Interviewer: A proline in a loop of the target, the large repetitive protein of Salmonella enterica, has nanobody side chains gathered around it. These are the sequences, each numbered sequentially rather than by an antibody scheme.

Target: MPKNVVISEDGASISGTAEPGSAITIATPDGTPLGSGKADGEGHFTLPLVPAQTNGEQVTVTATDSANNVSPPTTAQAPRYHRPG

Starting nanobody: QVQLQESGGGLVQAGGSLRLSCAASGRTDNTFAMGWFRQAPGTEREFVAAIFLLGGPTYYADSVKGRFTISIDKAKNTVYLQMNSLKPEDTAVYYCAAHEIDDGGELIIYWGQGTQVTVSS

Co-folded model of the target and the binder:
Amino acid sequence: MPKNVVISEDGASISGTAEPGSAITIATPDGTPLGSGKADGEGHFTLPLVPAQTNGEQVTVTATDSANNVSPPTTAQAPRYHRPG
Amino acid sequence: QVQLQESGGGLVQAGGSLRLSCAASGRTDNTFAMGWFRQAPGTEREFVAAIFLLGGPTYYADSVKGRFTISIDKAKNTVYLQMNSLKPEDTAVYYCAAHEIDDGGELIIYWGQGTQVTVSS
């Protein structure tokens, strides 16, 4: 299961931990795909979010292991920019 | 670049079924998800369904849950949308989408040309 899932202050990346080597999928709660990648050998992932998520949006993150078991989703919330730059 | 060819649209009576197909060709190795969106006249394009190619959950808009099913044949690089119990409000142009992260780490969405689905009452 993805844990400690955090969207960066600029909304341009998402990080967390999951089973090492697992495939990470990132989507909006409605299901729009936002990204995919793999957790490293220590289970860490840092993946880009493009476009950056800067309006308090929620995203869901799942991890899928090599046996195709899909984890329960973890929700993270994007930052809200009060004064965009 | 990836090229998407939709097929299977048409006219159907309410309560009927259609199966949309989206064949992906060209460079497909960076595609991590595929899906369907639709747009009716005078509205914004709305999400319908998505499937992740590395595995993961399928997603559906609330308005189609239980009636539509997304699936993929990876050997053919083809995504399907099975649409059952069609209603007049499902009338729209349906677009296939391919979601890709390019070599520069940028998320890119490729769209098909769209296929018209018209559901008569």
């Amino acid at each position: 299961m993805p844990k400690n899932v955090v969207i960066s202050e600029d909304g341009a990346s998402i990080s967390g931990t999951a089973e090492p080597g697992s495939a990470i999928t990132i989507a909006t709660p409605d299901g729009t795909p936002l990204g995919s990648g793999k957790a490293d050998g220590e289970g860490h992932f840092t993946l880009p979010l493009v476009p950056a998520q800067t309006n308090g949006e929620q995203v869901t993150v799942t991890a899928t292991d090599s046996a195709n078991n899909v984890s329960p989703p973890t929700t993270a919330q994007a930052p809200r920019y009060h004064r965009p730059g | 670049q990836v090229q998407l060819q939709e097929s299977g649209g048409g006219l159907v009576q309410a309560g009927g079924s259609l199966r949309l197909s989206c064949a992906a060709s060209g460079r497909t190795d960076n595609t991590f998800a595929m899906g369907w969106f639709r747009q009716a006249p005078g509205t914004e394009r709305e999400f319908v369904a998505a499937i992740f190619l590395l595995g993961g959950p399928t997603y559906y808009a609330d308005s189609v849950k239980g009636r539509f099913t997304i699936s993929i044949d990876k050997a053919k690089n083809t995504v399907y949308l099975q649409m059952n119990s069609l209603k007049p409000e499902d009338t729209a142009v349906y677009y296939c989408a391919a979601h890709e992260i390019d070599d520069g780490g940028e998320l890119i969405i490729y769209w098909g040309q769209g296929t018209q689905v018209t559901v008569s009452s």

How do they meet?

Designer: That proline is Pro33, touched by the binder's Phe32, Ala33, Ala50, Phe52 and His99. CDR2 also lies against the target's strands, and CDR3 reaches its Val50. All structures and binding effects here are computed predictions, so experiments might show something different.

Interviewer: Might the Ile101Asp variant, altered in CDR3, be expected to bind more poorly?

Designer: No; binding should be similar. Isoleucine only grazes the target's Ser36, and aspartate only grazes its Pro48 and Val50, so neither seems to contribute much. The starting sequence remains the working design.

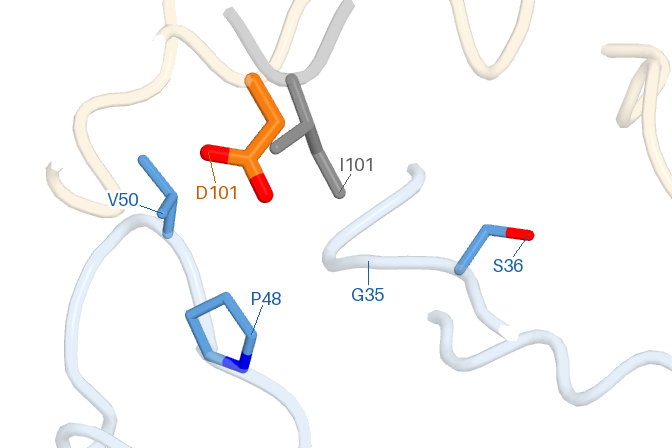
Ile101Asp, with the old side chain gray, the new one orange, and target residues Gly35, Ser36, Pro48 and Val50 blue. Here and below, any dashes link polar atoms that lie close in one sampled model; a bond that most other predictions lack is treated as absent in the text.

Interviewer: Does Phe32Leu, in CDR1, compromise binding relative to the working design?

Designer: No, it's predicted to match it. Phenylalanine lies along the target from Pro33 to Ser36. Leucine gives up Leu34 but covers the rest, which suggests a smaller hydrophobic side chain can serve in this setting. With no gain, Phe32 stays.

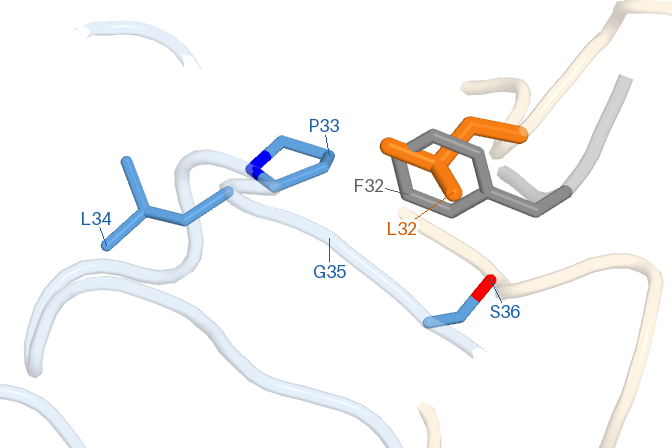
Phe32Leu beside target residues Pro33 to Ser36.

Interviewer: What happens to binding if we go with Leu54Phe in CDR2?

Designer: Nothing really; the prediction is roughly unchanged. Leucine brushes the target's Ala23 and Ser36, and phenylalanine brushes only Ala23. The ring finds no extra surface to bury, and we keep Leu54.

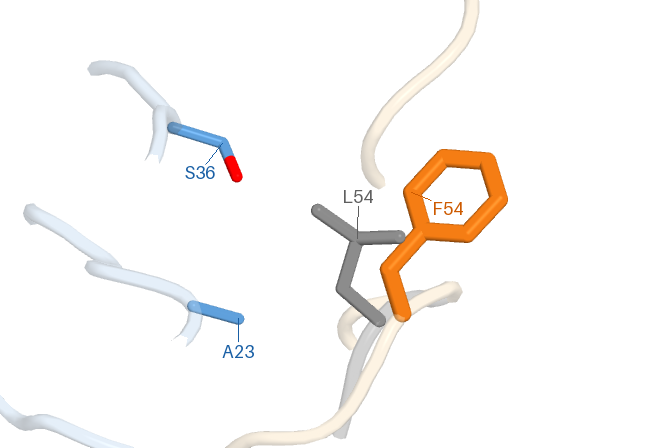
Leu54Phe with target residues Ala23 and Ser36.

Interviewer: Might Ile101Leu be expected to weaken binding?

Designer: No; it should bind about as well. A glancing contact with the target's Ser36 gives way to one with Pro48. Moving the side chain's branch point leaves it just as loosely engaged, so the replacement isn't kept.

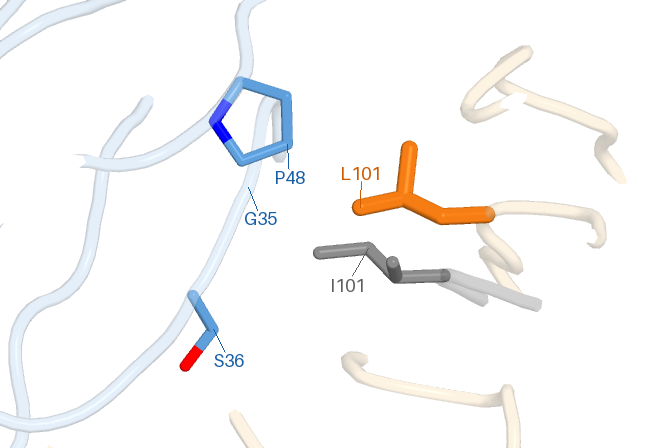
Ile101Leu with target residues Gly35, Ser36 and Pro48.

Interviewer: Does Phe32Ser compromise binding?

Designer: Yes, it's predicted to, so Phe32 remains. The variant has no reliable bound arrangement from which to read contacts. Presumably a small, polar serine can't replace the ring's broad cover of the target from Pro33 to Ser36.

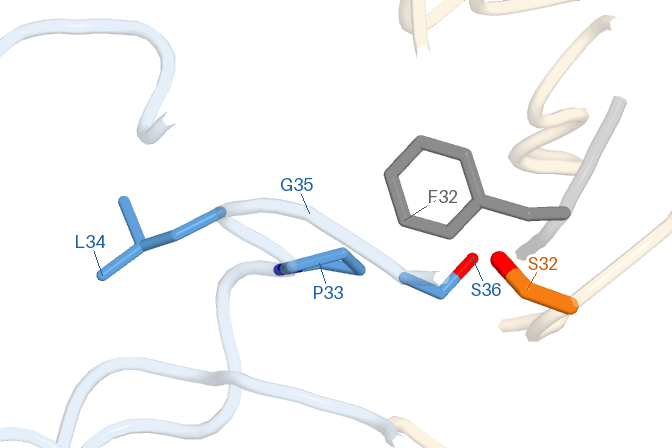
Phe32Ser with target residues Pro33 to Ser36.

Interviewer: What happens if we go with Ile101Tyr?

Designer: Predicted binding improves, and Tyr101 joins the working design. Where isoleucine hardly reaches the target, tyrosine rests against Pro48 and hydrogen-bonds to the backbone of Ser36 and Pro48. A ring tipped with a hydroxyl plausibly suits a spot offering both a proline surface and polar backbone groups.

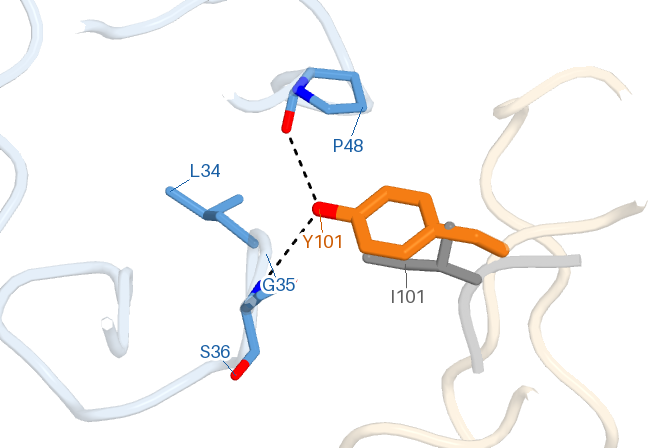
Ile101Tyr with target residues Leu34, Gly35, Ser36 and Pro48.

Interviewer: Might a variant with both Gly55Glu in CDR2 and Leu107Thr in CDR3 bind more poorly?

Designer: No; similar binding is expected. Glutamate settles against the target's Thr64, which glycine only skims, while the smaller threonine loses most of leucine's contact with the target's Val50. A gain may offset a loss, but this trial can't separate them. Neither is carried forward.

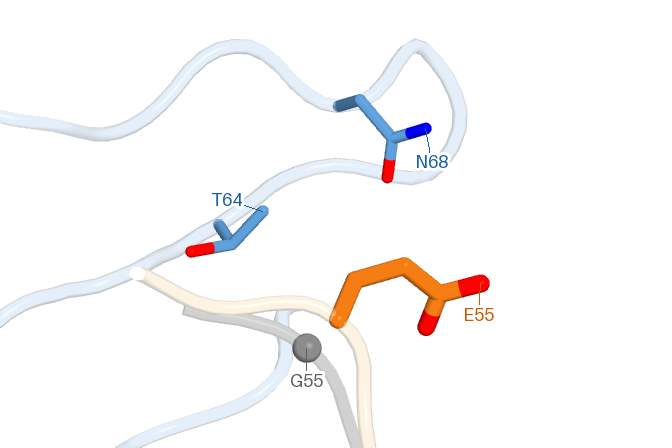
Gly55Glu with target residues Thr64 and Asn68.

Interviewer: With Tyr101 in place, does Phe32Leu compromise binding?

Designer: Yes, this time the prediction is worse, and Phe32 stays. Phenylalanine here contacts the target's Leu34, Gly35 and Ser36, but the leucine variant can't be placed with confidence, so contacts don't explain the difference. A replacement tolerated in one background may not be in another.

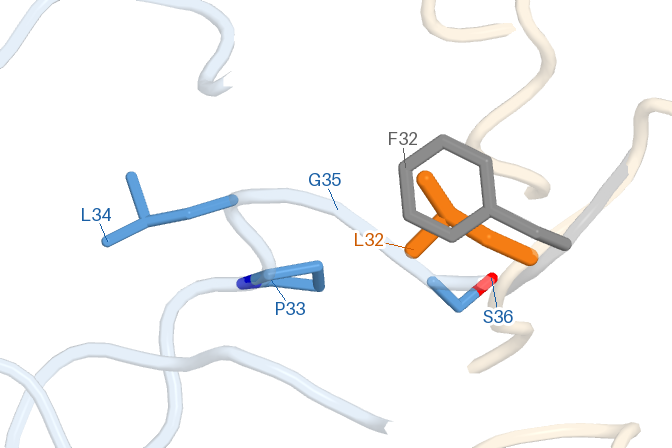
Phe32Leu alongside target residues Pro33, Leu34, Gly35 and Ser36.

Interviewer: What happens with Phe32Trp together with Ala50Ser in CDR2?

Designer: Modelled binding improves, and both enter the working design. Tryptophan's larger ring system keeps the target's Leu34 to Ser36 and takes in Pro33 too. Serine retains alanine's contact with Pro33 and adds a hydrogen bond to the target's Gly31 backbone. Either or both could be responsible.

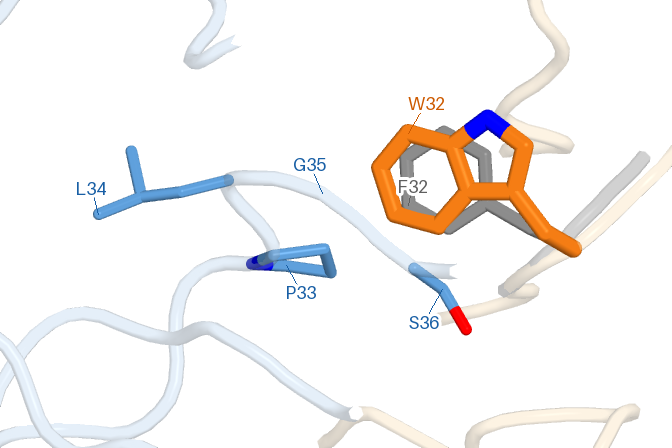
Phe32Trp with target residues Pro33 to Ser36.

Interviewer: Might Pro57Tyr, in CDR2, be expected to bind more poorly?

Designer: Yes, poorer binding is expected, so Pro57 stays. Tyrosine keeps the contact with the target's Thr62 and adds Val70. However, the binder's Gly56 loses its backbone hydrogen bond to the target's Thr64, and its Leu54 comes away from Ser36. Proline's rigidity may help hold this loop in shape.

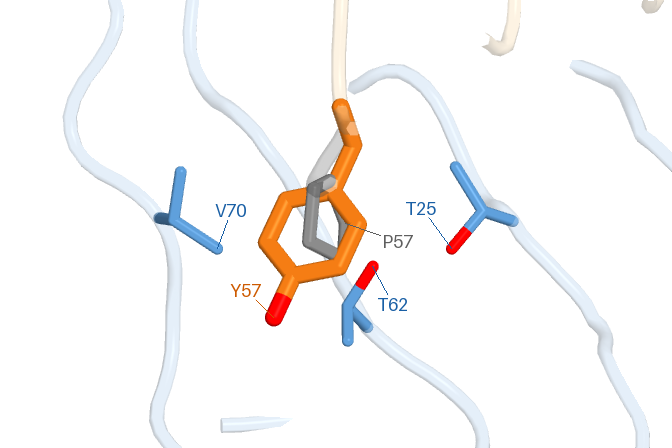
Pro57Tyr with target residues Thr25, Thr62 and Val70.

Interviewer: Does Ile108Tyr, in CDR3, compromise binding relative to the working design?

Designer: No, it's a predicted improvement, and we keep it. Isoleucine has no lasting contact with the target, whereas tyrosine leans on Val50, which the binder's Tyr101 now reaches too. The rings probably help by shielding that hydrophobic side chain from water.

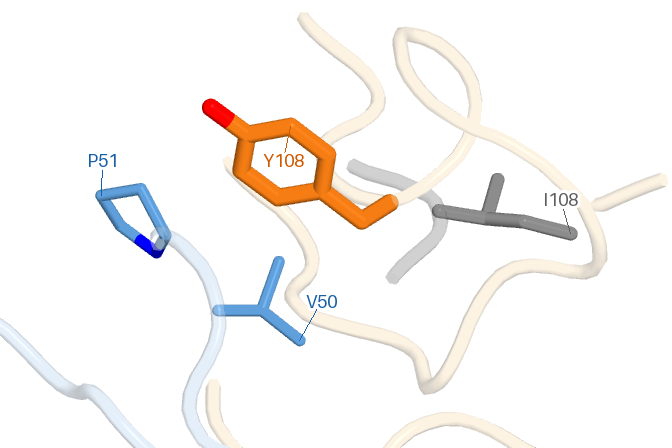
Ile108Tyr with target residues Val50 and Pro51.

Interviewer: What happens if we go with Trp32Phe, leaving the binder's Ser50 in place?

Designer: Computed binding gets much weaker, so Trp32 stays. Phenylalanine still meets the target's Leu34 to Ser36 but loses Pro33. This trial isolates position 32: tryptophan matters in this background, perhaps because it spans the whole stretch. The serine's own contribution remains unknown.

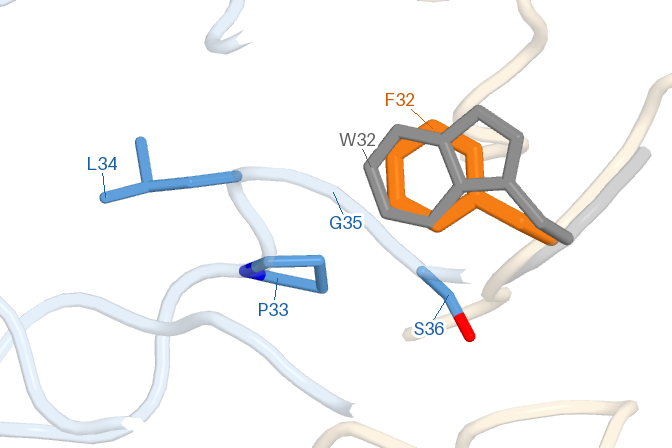
Trp32Phe with target residues Pro33 to Ser36.

Interviewer: Might the Tyr108Trp variant bind more poorly?

Designer: Yes, far poorer binding is expected, and Tyr108 remains. Tyrosine sits against the target's Val50, while tryptophan finds no consistent partner. Being aromatic is apparently not enough; the bulkier ring may not fit in the same orientation.

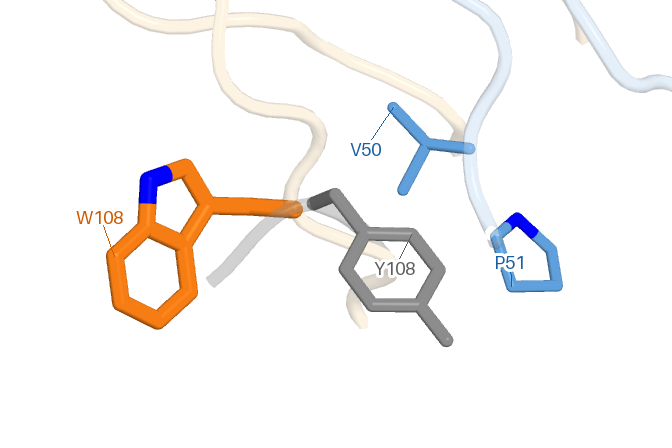
Tyr108Trp with target residues Val50 and Pro51.

Interviewer: Does His99Tyr, in CDR3, compromise binding?

Designer: Yes, according to the prediction, so we keep His99. Both side chains touch the target's Pro33, but the binder's Tyr101 loses its contact with Val50. The larger ring may nudge CDR3 out of position, though the direct contact shows no reason for the drop.

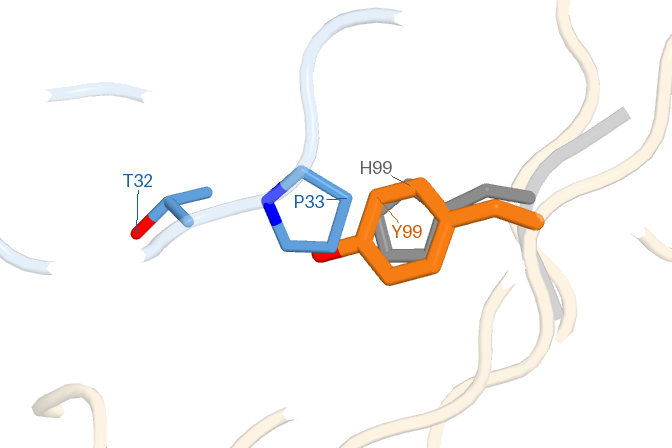
His99Tyr with target residues Thr32 and Pro33.

Interviewer: What happens to binding with Gly105His, also in CDR3?

Designer: It's predicted to improve, and His105 joins the working design. Neither residue stays in touch with the target, so the effect looks indirect. The binder's Trp32 now reaches the target's Val50 and its Tyr108 reaches Pro51, although its Gly56 loses the hydrogen bond to Thr64. Replacing a flexible glycine may favor a loop shape that brings those rings closer.

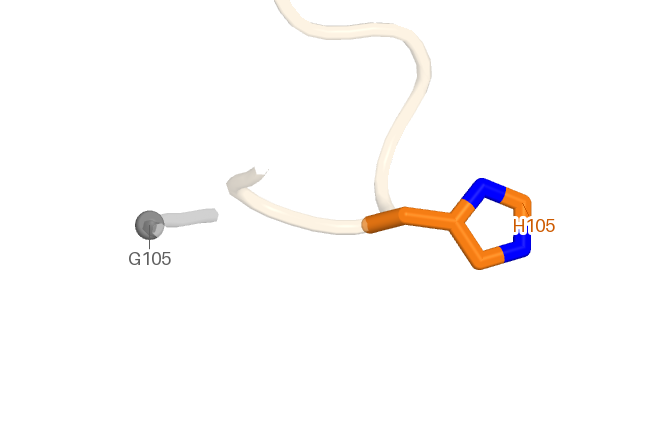
Gly105His, with the old binder laid onto the new pose and no target residue near enough to draw.

Interviewer: Might Tyr101Trp be expected to weaken binding?

Designer: Yes, it should bind less well, and it isn't kept. Tyrosine hydrogen-bonds to the target backbone at Ser36 and Pro48 and lies against Pro48 and Val50. Tryptophan, larger and without the hydroxyl, maintains none of that. The binder's Trp32, Leu54 and Tyr108 also lose some packing.

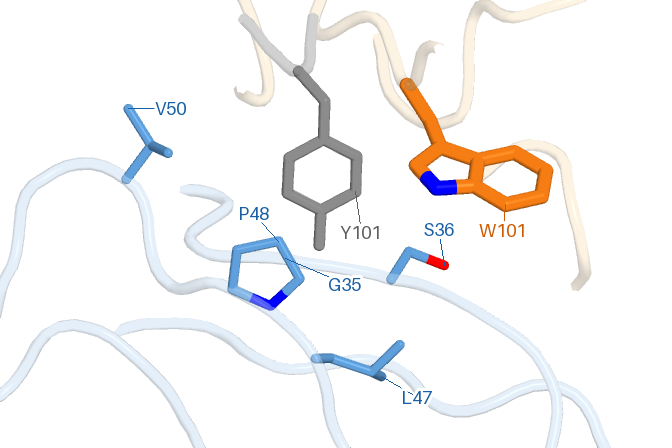
Tyr101Trp with target residues Gly35, Ser36, Leu47, Pro48 and Val50.

Interviewer: Does Tyr101His compromise binding?

Designer: Yes, modelled binding is weaker, so Tyr101 stays. Histidine merely brushes the target's Ser36, without tyrosine's backbone bonds or its packing against Pro48 and Val50. It can form hydrogen bonds, but is probably too short to make these.

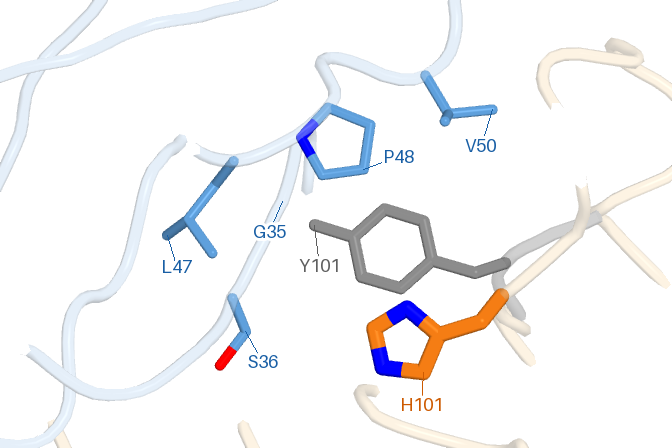
Tyr101His with target residues Gly35, Ser36, Leu47, Pro48 and Val50.

Interviewer: What happens if we go with Tyr108Val?

Designer: Predicted binding gets much weaker, and Tyr108 is retained. Valine loses the ring's hold on the target's Val50 and Pro51, likely for lack of reach. The binder's Trp32 also leaves Val50, and although its Leu107 gains a contact there, that doesn't appear to compensate.

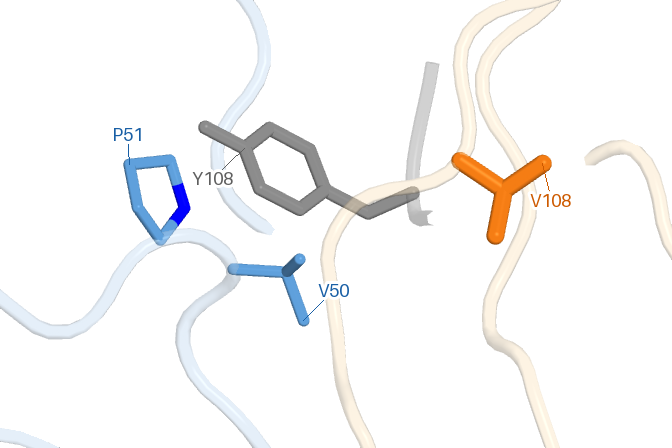
Tyr108Val with target residues Val50 and Pro51.

Interviewer: Which design comes out best overall?

Designer: The one carrying Phe32Trp, Ala50Ser, Ile101Tyr, Gly105His and Ile108Tyr. It's predicted to bind far better than the start, and its interface is modelled with confidence.

Final nanobody: QVQLQESGGGLVQAGGSLRLSCAASGRTDNTWAMGWFRQAPGTEREFVASIFLLGGPTYYADSVKGRFTISIDKAKNTVYLQMNSLKPEDTAVYYCAAHEYDDGHELYIYWGQGTQVTVSS

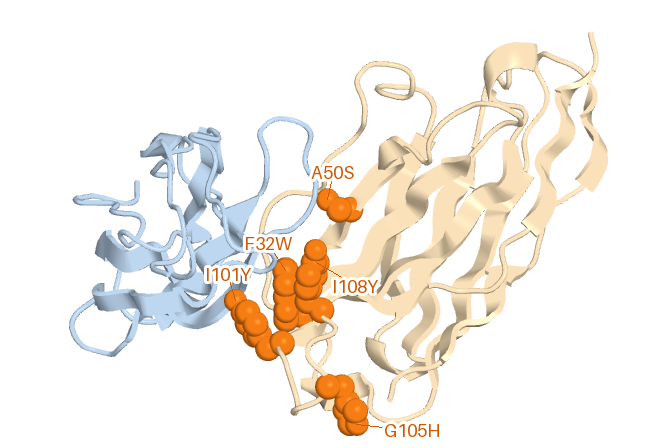
The whole final complex, with the target pale blue, the binder pale orange and side chains that differ from the start as orange spheres.

Interviewer: So what does this target want from a binder?

Designer: The predictions favor aromatic side chains of particular shapes over the target's Pro33 to Ser36 stretch and its Pro48, Val50 and Pro51 patch. At binder position 32 that means tryptophan, broad enough to touch both. At 101 it means tyrosine, which combines packing with hydrogen bonds to the target backbone, and at 108 tyrosine again, covering Val50 and Pro51.

Around these, the predictions favor proline at 57 and histidine at 99 and 105, possibly for loop shape. The binder's Ser50 bonds to the target's Gly31 backbone, though its separate benefit is untested. Its Ala33, Phe47, Phe52 and Tyr59 also line the interface but are never varied.

As for what to avoid, predicted binding falls with smaller residues at 32 once Tyr101 is present, with tryptophan or histidine at 101, with tryptophan or valine at 108, and with tyrosine at 57 or 99. Extra bulk alone isn't favored: a ring seems to help where its length and polar groups suit the surface and its neighbors keep their grip.